The target is the molecular chaperone GroEL from an unclassified Roseovarius.

Target sequence: MSNALNGFFDAWSETDPAGQLILIAKAVAKNARYADPRTDGVEGVEDIAAYVAQFAQMAPGATAEVIASETRDGVTRATVRFAMPGGMEQLGQYFAETDAAGLLTRIVGFKGTGGE

Starting nanobody (VHH) sequence: EVQLVESGGGLVQPGGSLRLSCAASGRTENLVFMAWFRQAPGQEREFVAGIRLRFNRKLYADSVRGRFTNSRDNSKNTLYLQMNSLRAEDTAVYYCAAFTLLDGDNPNELDVEVYWGQGTLVTVSS

Predicted complex (target, then binder):
């Protein structure tokens, strides 16, 4: 679980769109679904990789790191730190599910930490 | 299997232009991404420009944005790179790459396969 989720967010730190595609393909199931506040939902390896590439172009040099996670009954809650080159940081809360092989099947992100 | 053949490299003065071509053949039905990479002597291969075939989304490295334009001829499976305002630091071997998504060993897994061309040399020299 944590390896796939960490690998998923490594793609968000990658500047090379080919590297993003490779990292996403390793982390998610073929029909995985991703959602966050800026998208109604993206399905599949190709479209998720394209969404990540769009983020990288809008926020060049940004990185993403899972700084805390816990898993219960097959659902992982993770805190992700997004860092911008200018020193600004933002936190997000992500909820993720995996299949039996450990590939991510659903990832839903929220801005902030949920009322902290 | 995908075969890629690059052409269009050569010697050009700073400020000049070149157009690179990459013809793809073989089993092209699973292609999802085509791109140009370059490698200067003593450097790692780096991404230059690419096109996601679904919706023809064009992507560029920061170092070439505004100077290079990539495009694709769907009827000929050919990727082009128009290189304008060339600089000495653009000197490199330019490679075409094609990326496919194929079923992996597990039912829900996709694997990326990457195919490379032979490269074409671009030299920018006064």
């Amino acid at each position: 679980m944590s390896n796939a989720l960490n690998g998923f967010f490594d793609a968000w730190s990658e500047t090379d769109p080919a590297g993003q595609l490779i990292l996403i393909a390793k982390a998610v199931a073929k029909n995985a679904r991703y959602a966050d506040p800026r998208t109604d939902g993206v399905e599949g390896v190709e479209d998720i990789a394209a969404y990540v590439a769009q983020f990288a172009q809008m926020a060049p040099g940004a990185t993403a790191e899972v700084i805390a996670s816990e898993t219960r009954d097959g659902v992982t809650r993770a805190t992700v730190r997004f860092a911008m080159p200018g020193g600004m940081e933002q936190l997000g809360q992500y909820f993720a599910e995996t299949d039996a092989a450990g590939l991510l099947t659903r990832i839903v992100g929220f801005k902030g930490t949920g009322g902290e | 299997e995908v075969q890629l053949v690059e052409s269009g490299g050569g010697l050009v003065q700073p400020g000049g232009s070149l157009r690179l071509s990459c013809a793809a053949s073989g089993r092209t039905e699973n292609l999802v991404f085509m791109a140009w990479f370059r490698q200067a002597p003593g450097q790692e291969r780096e991404f230059v420009a690419g096109i996601r075939l679904r919706f023809n989304r064009k992507l560029y490295a920061d170092s070439v944005r505004g100077r290079f334009t990539n495009s694709r001829d769907n009827s000929k499976n050919t990727l082009y790179l128009q290189m304008n305002s060339l600089r000495a630091e653009d000197t490199a071997v330019y490679y075409c790459a094609a990326f496919t998504l194929l079923d992996g060993d597990n039912p829900n897994e996709l694997d990326v396969e990457v195919y490379w061309g032979q490269g074409t040399l671009v030299t920018v020299s006064s």

All structures and outcomes described here were computed rather than measured, so they are plausible but untested predictions.

## Trial 1: L101F/E109D

Predicted affinity fell sharply when L101F/E109D was applied to the starting design. Binder Leu101 had rested against target Val45 and Glu46, and binder Glu109 against target Leu103. The edited nanobody could not be placed reliably on the target, leaving no new contacts to explain the loss. The starting design remained the current lead.

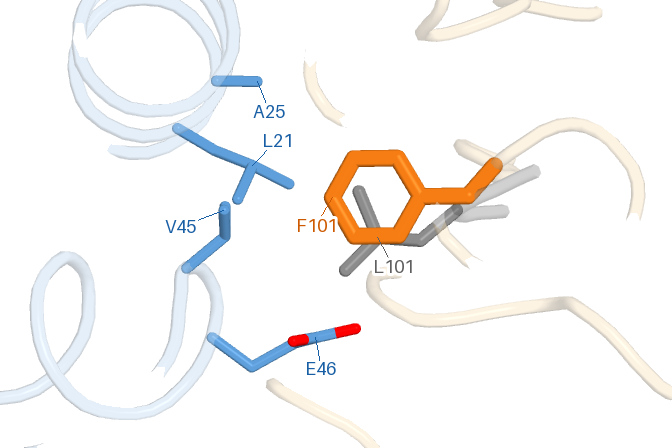
L101F near target Leu21, Ala25, Val45 and Glu46, with the old side chain in gray, the new one in orange and target residues in blue. The close-ups each come from a single predicted structure, whose polar contacts are dashed; the text follows the consensus of the predictions, so the two can differ.

## Trial 2: R57V/V114T

With R57V/V114T, predicted affinity rose, and this design became the current lead. Binder Arg57 had only grazed target Gln54, and Val57 made no lasting contact, while binder Thr114 gained a faint one with target Ile22. Elsewhere, binder Phe37 met target Asp16, and binder Phe99 left target Leu21. These small shifts do not clearly explain the gain.

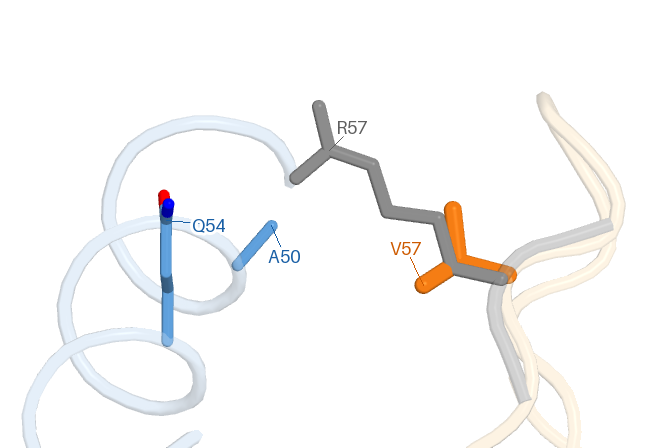
R57V beside target Ala50 and Gln54.

## Trial 3: L59M/F99L/N108L

L59M/F99L/N108L was predicted to destabilize the complex greatly. Binder Met59 still touched target Pro17, binder Leu99 kept target Ala18 and added Leu21, and binder Leu108 preserved the backbone hydrogen bond with target Lys30. The contacts therefore offer no explanation, a reminder that keeping an interaction does not guarantee a harmless edit.

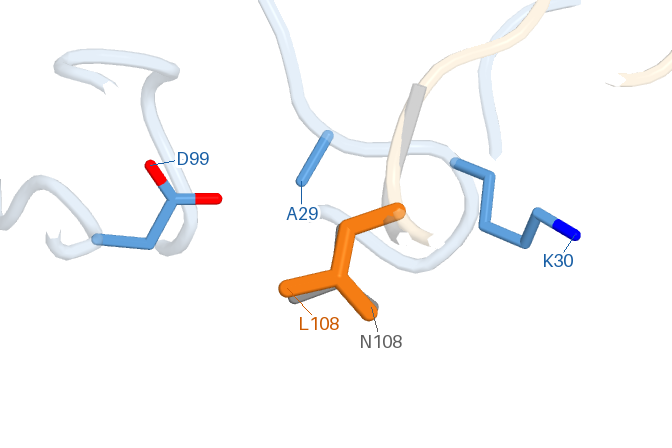
N108L with target Ala29, Lys30 and Asp99.

## Trial 4: F33Y/R52K

A large fall in predicted affinity followed F33Y/R52K. Binder Tyr33 lay against target Pro17 and Ala18, as phenylalanine had. Binder Arg52 had contacted target Ala50 and hydrogen-bonded to the backbone of target Glu46, whereas Lys52 merely brushed the alanine. Keeping the charge thus did not keep the interactions, although tyrosine's hydroxyl may also have been costly beside a nonpolar surface.

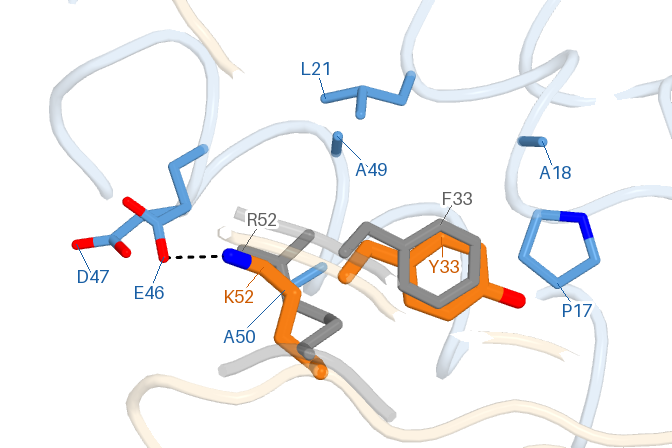
R52K and F33Y around target Pro17, Ala18, Glu46 and Ala50.

## Trial 5: V32L/L59I/P107M

Predicted affinity fell with V32L/L59I/P107M. Binder positions 32, 59 and 107 kept their respective target partners, Glu46, Pro17 and Lys30, but binder Arg54 no longer leaned on target Glu46. The larger Leu32 might have crowded that shared site, though the effects of the three edits cannot be separated.

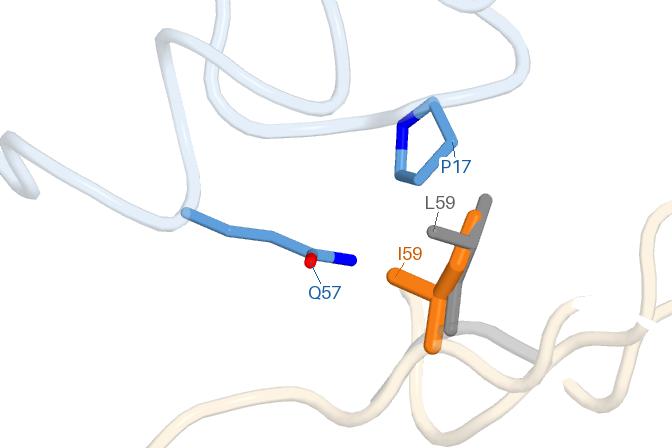
L59I near target Pro17 and Gln57.

## Trial 6: L110E/V112M

The pair L110E/V112M was predicted to destabilize the complex severely. Binder Leu110 had touched target Lys30 and Val45; Glu110 kept only the lysine, and binder Pro107 lost its backbone hydrogen bond to that residue. Binder Met112 retained target Leu21 and Ile22 and added Ala25. One likely cost was replacing a hydrophobic partner of target Val45 with a carboxylate, which prefers water.

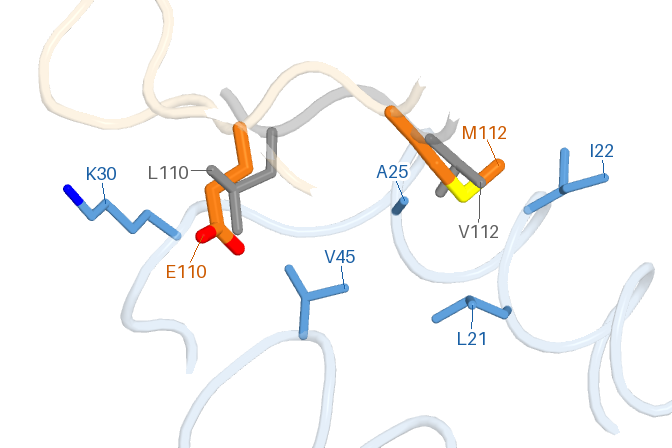
V112M and L110E with target Leu21, Ile22, Ala25, Lys30 and Val45.

## Trial 7: F99L/L110I

F99L/L110I left predicted affinity about the same and was not carried forward. Binder Ile110 kept target Lys30 and Val45, suggesting that a similar hydrophobic side chain could serve here, although binder Pro107 lost its bond to the lysine. Binder Leu99 added target Leu21, and binder Leu101 shifted from target Val45 to Leu21. Since F99L was tolerated here, the loss in trial 3 more probably involved L59M or N108L.

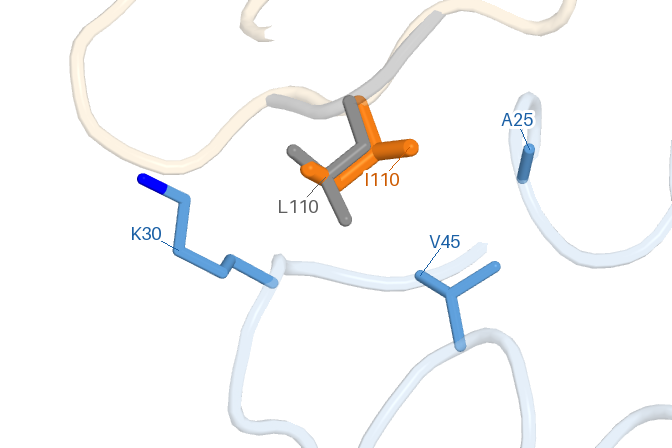
L110I among target Ala25, Lys30 and Val45.

## Trial 8: N108E/L110P

After N108E/L110P, predicted affinity fell steeply. Binder Glu108 maintained the backbone bond with target Lys30, but binder Pro107 lost its own. Binder Pro110 kept target Val45 while trading Lys30 for Ala25 and Ala29. Proline restricts the backbone and may have distorted the CDR3 loop, or the new charge at binder position 108 may have been unfavorable near target Asp99.

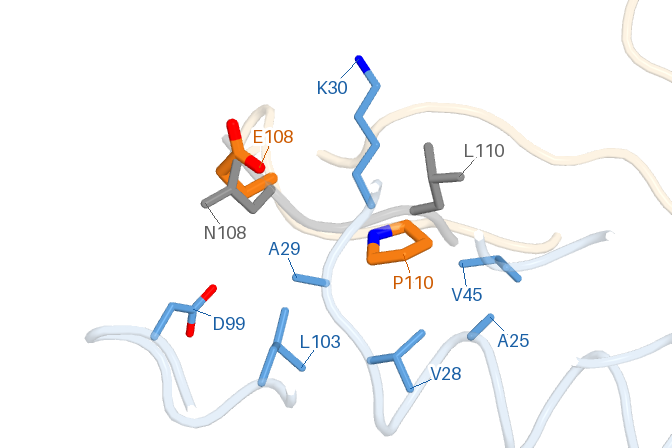
L110P and N108E near target Ala25, Ala29, Lys30, Val45 and Asp99.

## Trial 9: L59G/L101Y

L59G/L101Y was predicted to destabilize the complex strongly. In the current lead, binder Leu59 touched target Pro17 and binder Leu101 touched target Val45; the variant had no dependable bound arrangement to compare. As in trial 1, an aromatic ring at binder position 101 may have fitted poorly, but removing the Leu59 side chain could also have contributed.

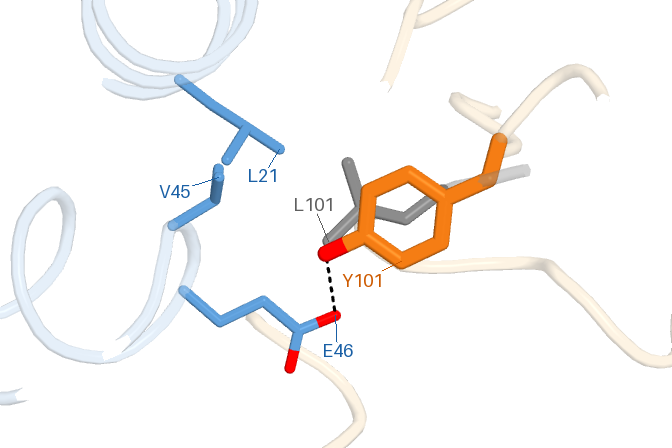
L101Y beside target Leu21, Val45 and Glu46.

## Trial 10: R54G/E109S

Predicted affinity was essentially unchanged by R54G/E109S, so the current lead stood. Binder Gly54 gave up arginine's contact with target Glu46 and its salt bridge to Asp47, and binder Ser109 only skimmed target Leu103. The salt bridge from binder Asp103 to target Lys30 also disappeared. Perhaps these charge pairs were worth little, as is common near water, or new contacts compensated: binder Phe55 met target Asp47, and binder Arg52 hydrogen-bonded to the backbone of target Pro17.

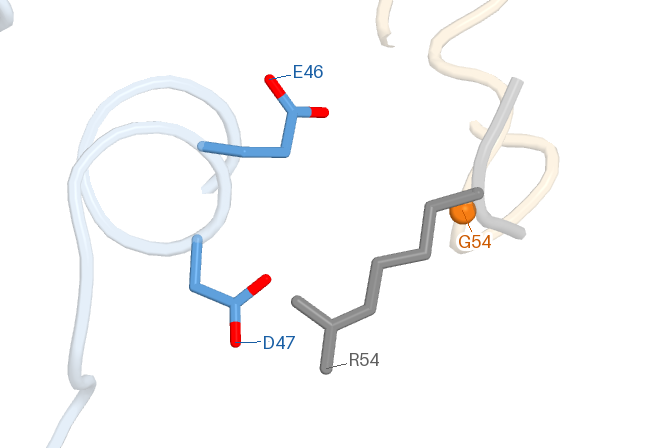
R54G next to target Glu46 and Asp47.

## Trial 11: V32G/L101F

V32G/L101F brought a large fall in predicted affinity. Binder Gly32 retained little of valine's contact with target Glu46. Binder Phe101 lay against target Leu21 and Glu46 instead of Val45, and binder Val112 lost target Ile22. This strengthened the inference that a ring suited binder position 101 poorly, although it was never tested alone.

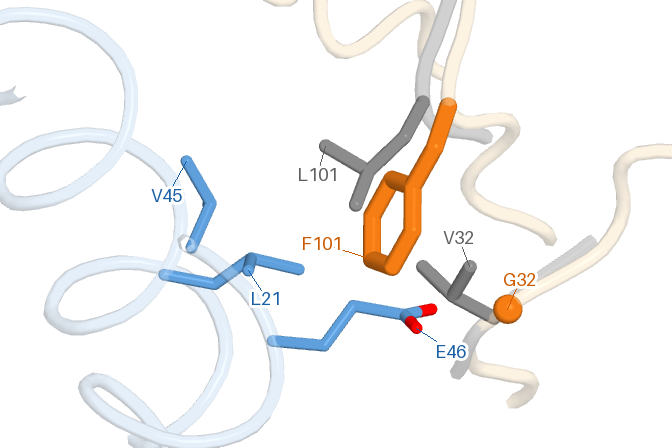
L101F and V32G with target Leu21, Val45 and Glu46.

## Trial 12: V32A/F33L/E109H

V32A/F33L/E109H was predicted to stabilize the complex, and all three edits entered the current lead. Binder His109 kept glutamate's contact with target Leu103 and added a hydrogen bond to the backbone of target Ala25. Histidine can donate such a bond whereas a carboxylate cannot, which may account for part of the gain.

Binder Ala32 still reached target Glu46, while binder Leu33 kept target Ala18 but not Pro17. Nearby contacts rearranged, with binder Phe99 reaching target Ile22 and binder Leu101 replacing Val112 against target Leu21, so no single edit can take the credit.

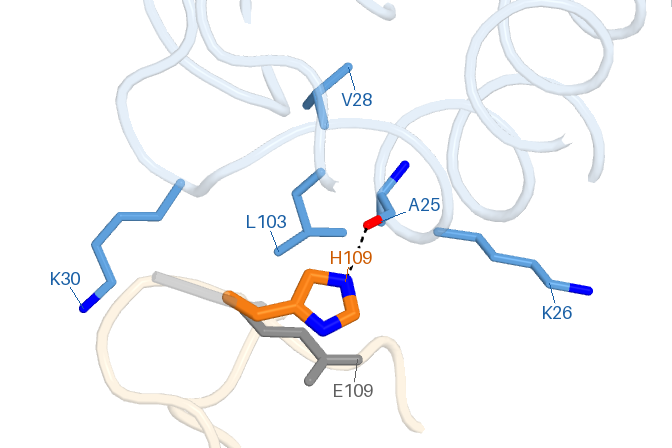
E109H near target Ala25, Lys30 and Leu103.

## Trial 13: F99A/N106G

Predicted affinity fell far below that of the current lead with F99A/N106G. Binder Phe99 had covered target Ala18 and Ile22, whereas Ala99 only grazed target Leu21. Binder Gly106 lost asparagine's marginal contacts with target Ala101 and Leu103. Given the tolerance of leucine in trial 7, binder position 99 probably needed hydrophobic bulk more than a ring, though glycine may also have loosened the loop.

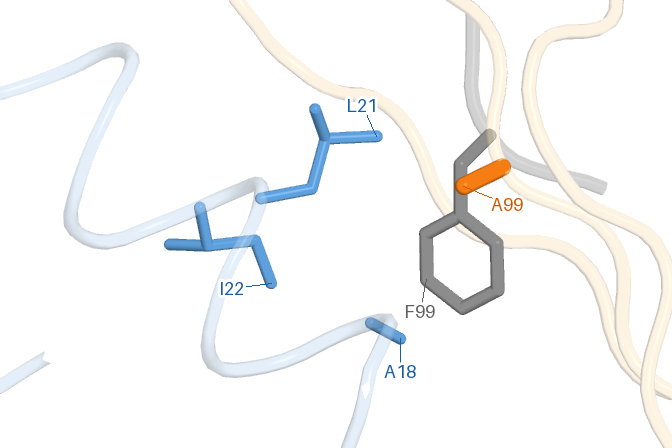
F99A facing target Ala18, Leu21 and Ile22.

## Trial 14: P107L/N108Q

P107L/N108Q was predicted to destabilize the complex. Binder Gln108 retained the backbone hydrogen bond with target Lys30, but binder Leu107 lost the one proline had made, and binder Phe99 slipped off target Ile22. The original proline and asparagine may have helped shape the loop, since even backbone bonds depend on the conformations that side chains permit.

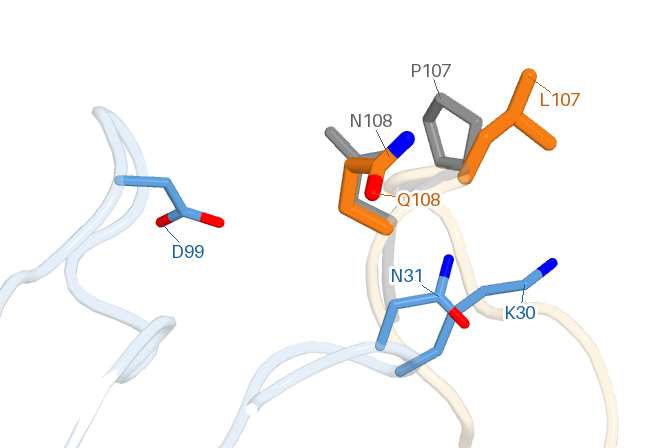
N108Q and P107L beside target Lys30, Asn31 and Asp99.

## Trial 15: L33F/R52N

With L33F/R52N, predicted affinity fell. Binder Arg52 had hydrogen-bonded to target Gln20 and lain along Ala49 and Ala50, while the shorter Asn52 scarcely reached target Ala50. The restored binder Phe33 regained target Pro17, but binder Phe99 and Leu101 lost target Ile22 and Leu21, respectively. As in trial 4, reduced coverage by binder position 52 was a plausible cost.

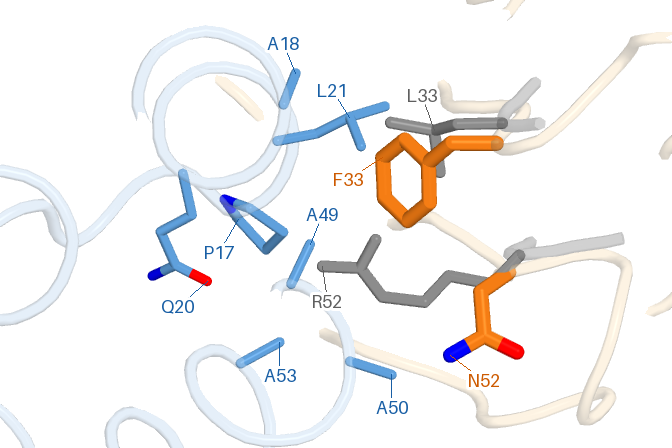
R52N and L33F around target Pro17, Ala18, Gln20, Ala49 and Ala50.

## Trial 16: A32R/L33I/H109V

The edits A32R/L33I/H109V were predicted to destabilize the complex greatly. Binder Val109, whose side chain cannot form hydrogen bonds, lost the link to target Ala25 and most of the contact with Leu103. Binder Ile33 touched target Leu21 instead of Ala18. Binder Arg32 gained a salt bridge to target Glu46, but any benefit was apparently outweighed.

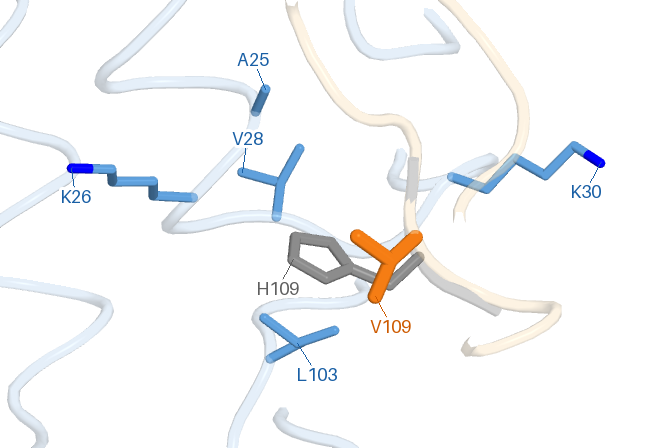
H109V near target Ala25, Lys30 and Leu103.

## Trial 17: R52Y/F99R/L101R

Predicted affinity fell sharply with R52Y/F99R/L101R. Binder Arg99 and Arg101 formed salt bridges with target Glu46 and Asp47, abandoning the nonpolar target residues Ala18, Leu21, Ile22 and Val45, and the nanobody shifted position. Binder Tyr52 lost the bond to target Gln20 but spread across Ala49, Ala50 and Ala53. Charging two hydrophobic positions probably did the damage and could have masked any benefit from tyrosine.

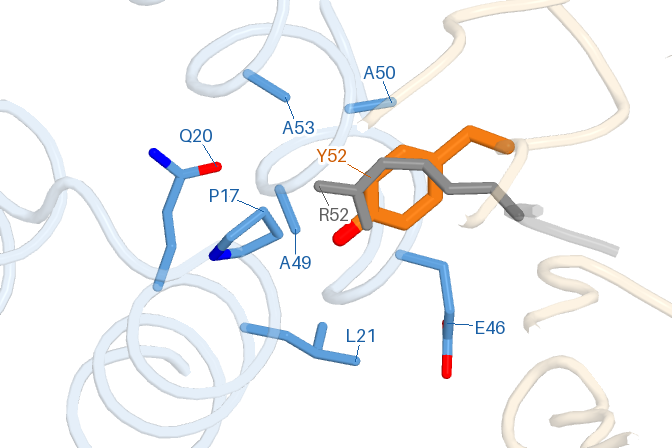
R52Y with target Gln20, Ala49, Ala50 and Ala53.

## Trial 18: R52F/L53S

Predicted affinity rose with R52F/L53S, and the variant became the current lead. Binder Phe52 gave up the hydrogen bond to target Gln20 but kept Ala49 and Ala50 and added Pro17, Leu21 and Ala53, a nonpolar patch well suited to a phenyl ring. Binder Leu53 had made no lasting contact; now the backbones of Ser53 and Arg54 both hydrogen-bonded to target Glu46. Binder Leu33 also gained target Pro17 and Leu21. Better hydrophobic burial and a better-seated CDR2 loop may both have contributed.

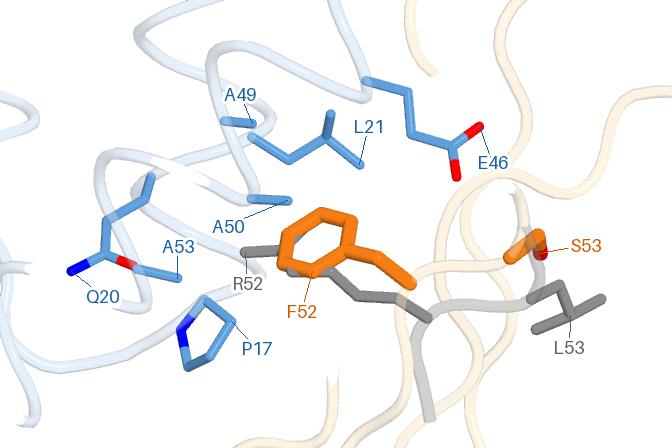
R52F and L53S among target Pro17, Leu21, Glu46, Ala49, Ala50 and Ala53.

## The resulting design

The best design overall combined R57V/V114T, V32A/F33L/E109H and R52F/L53S. Its predicted affinity was far above that of the starting design, and its interface was modelled with confidence.

Final sequence: EVQLVESGGGLVQPGGSLRLSCAASGRTENLALMAWFRQAPGQEREFVAGIFSRFNVKLYADSVRGRFTNSRDNSKNTLYLQMNSLRAEDTAVYYCAAFTLLDGDNPNHLDVETYWGQGTLVTVSS

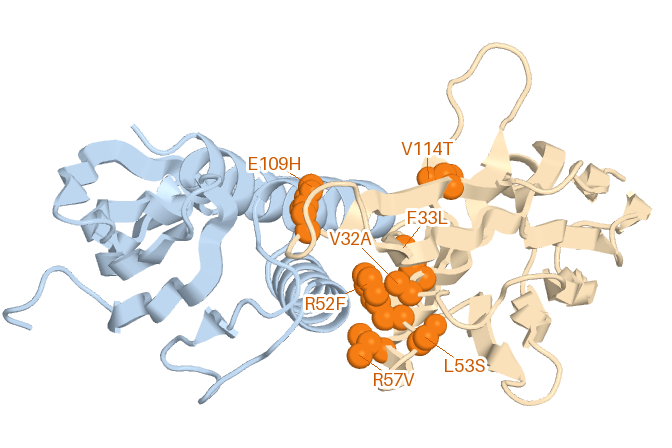
The whole final complex, with the target in pale blue, the binder in pale orange and side chains that differ from the start as orange spheres.

## What this target asks of a binder

The predictions favored hydrophobic coverage of the target's helical surface around Pro17, Ala18, Leu21, Ile22, Val45, Ala49, Ala50 and Ala53. On the binder, this meant phenylalanine at 52, leucine at 33, 59 and 101, phenylalanine or leucine at 99, leucine or isoleucine at 110, and valine at 112, with alanine at 32 and valine at 57 alongside.

Around this core, they favored hydrogen bonds involving backbone atoms: binder Ser53 and Arg54 to target Glu46, binder Pro107 and Asn108 to target Lys30, and the binder His109 side chain to target Ala25. Salt bridges appeared less important, since some were lost without a predicted penalty and new ones did not rescue a design.

Because edits always came in groups, the preference at any one position remains an inference. With that caution, the predictions argued against charges at binder positions 99, 101 and 110, aromatic rings at 101, very small residues at 59 or 99, lysine or asparagine at 52, proline at 110, and replacing Pro107 or Asn108.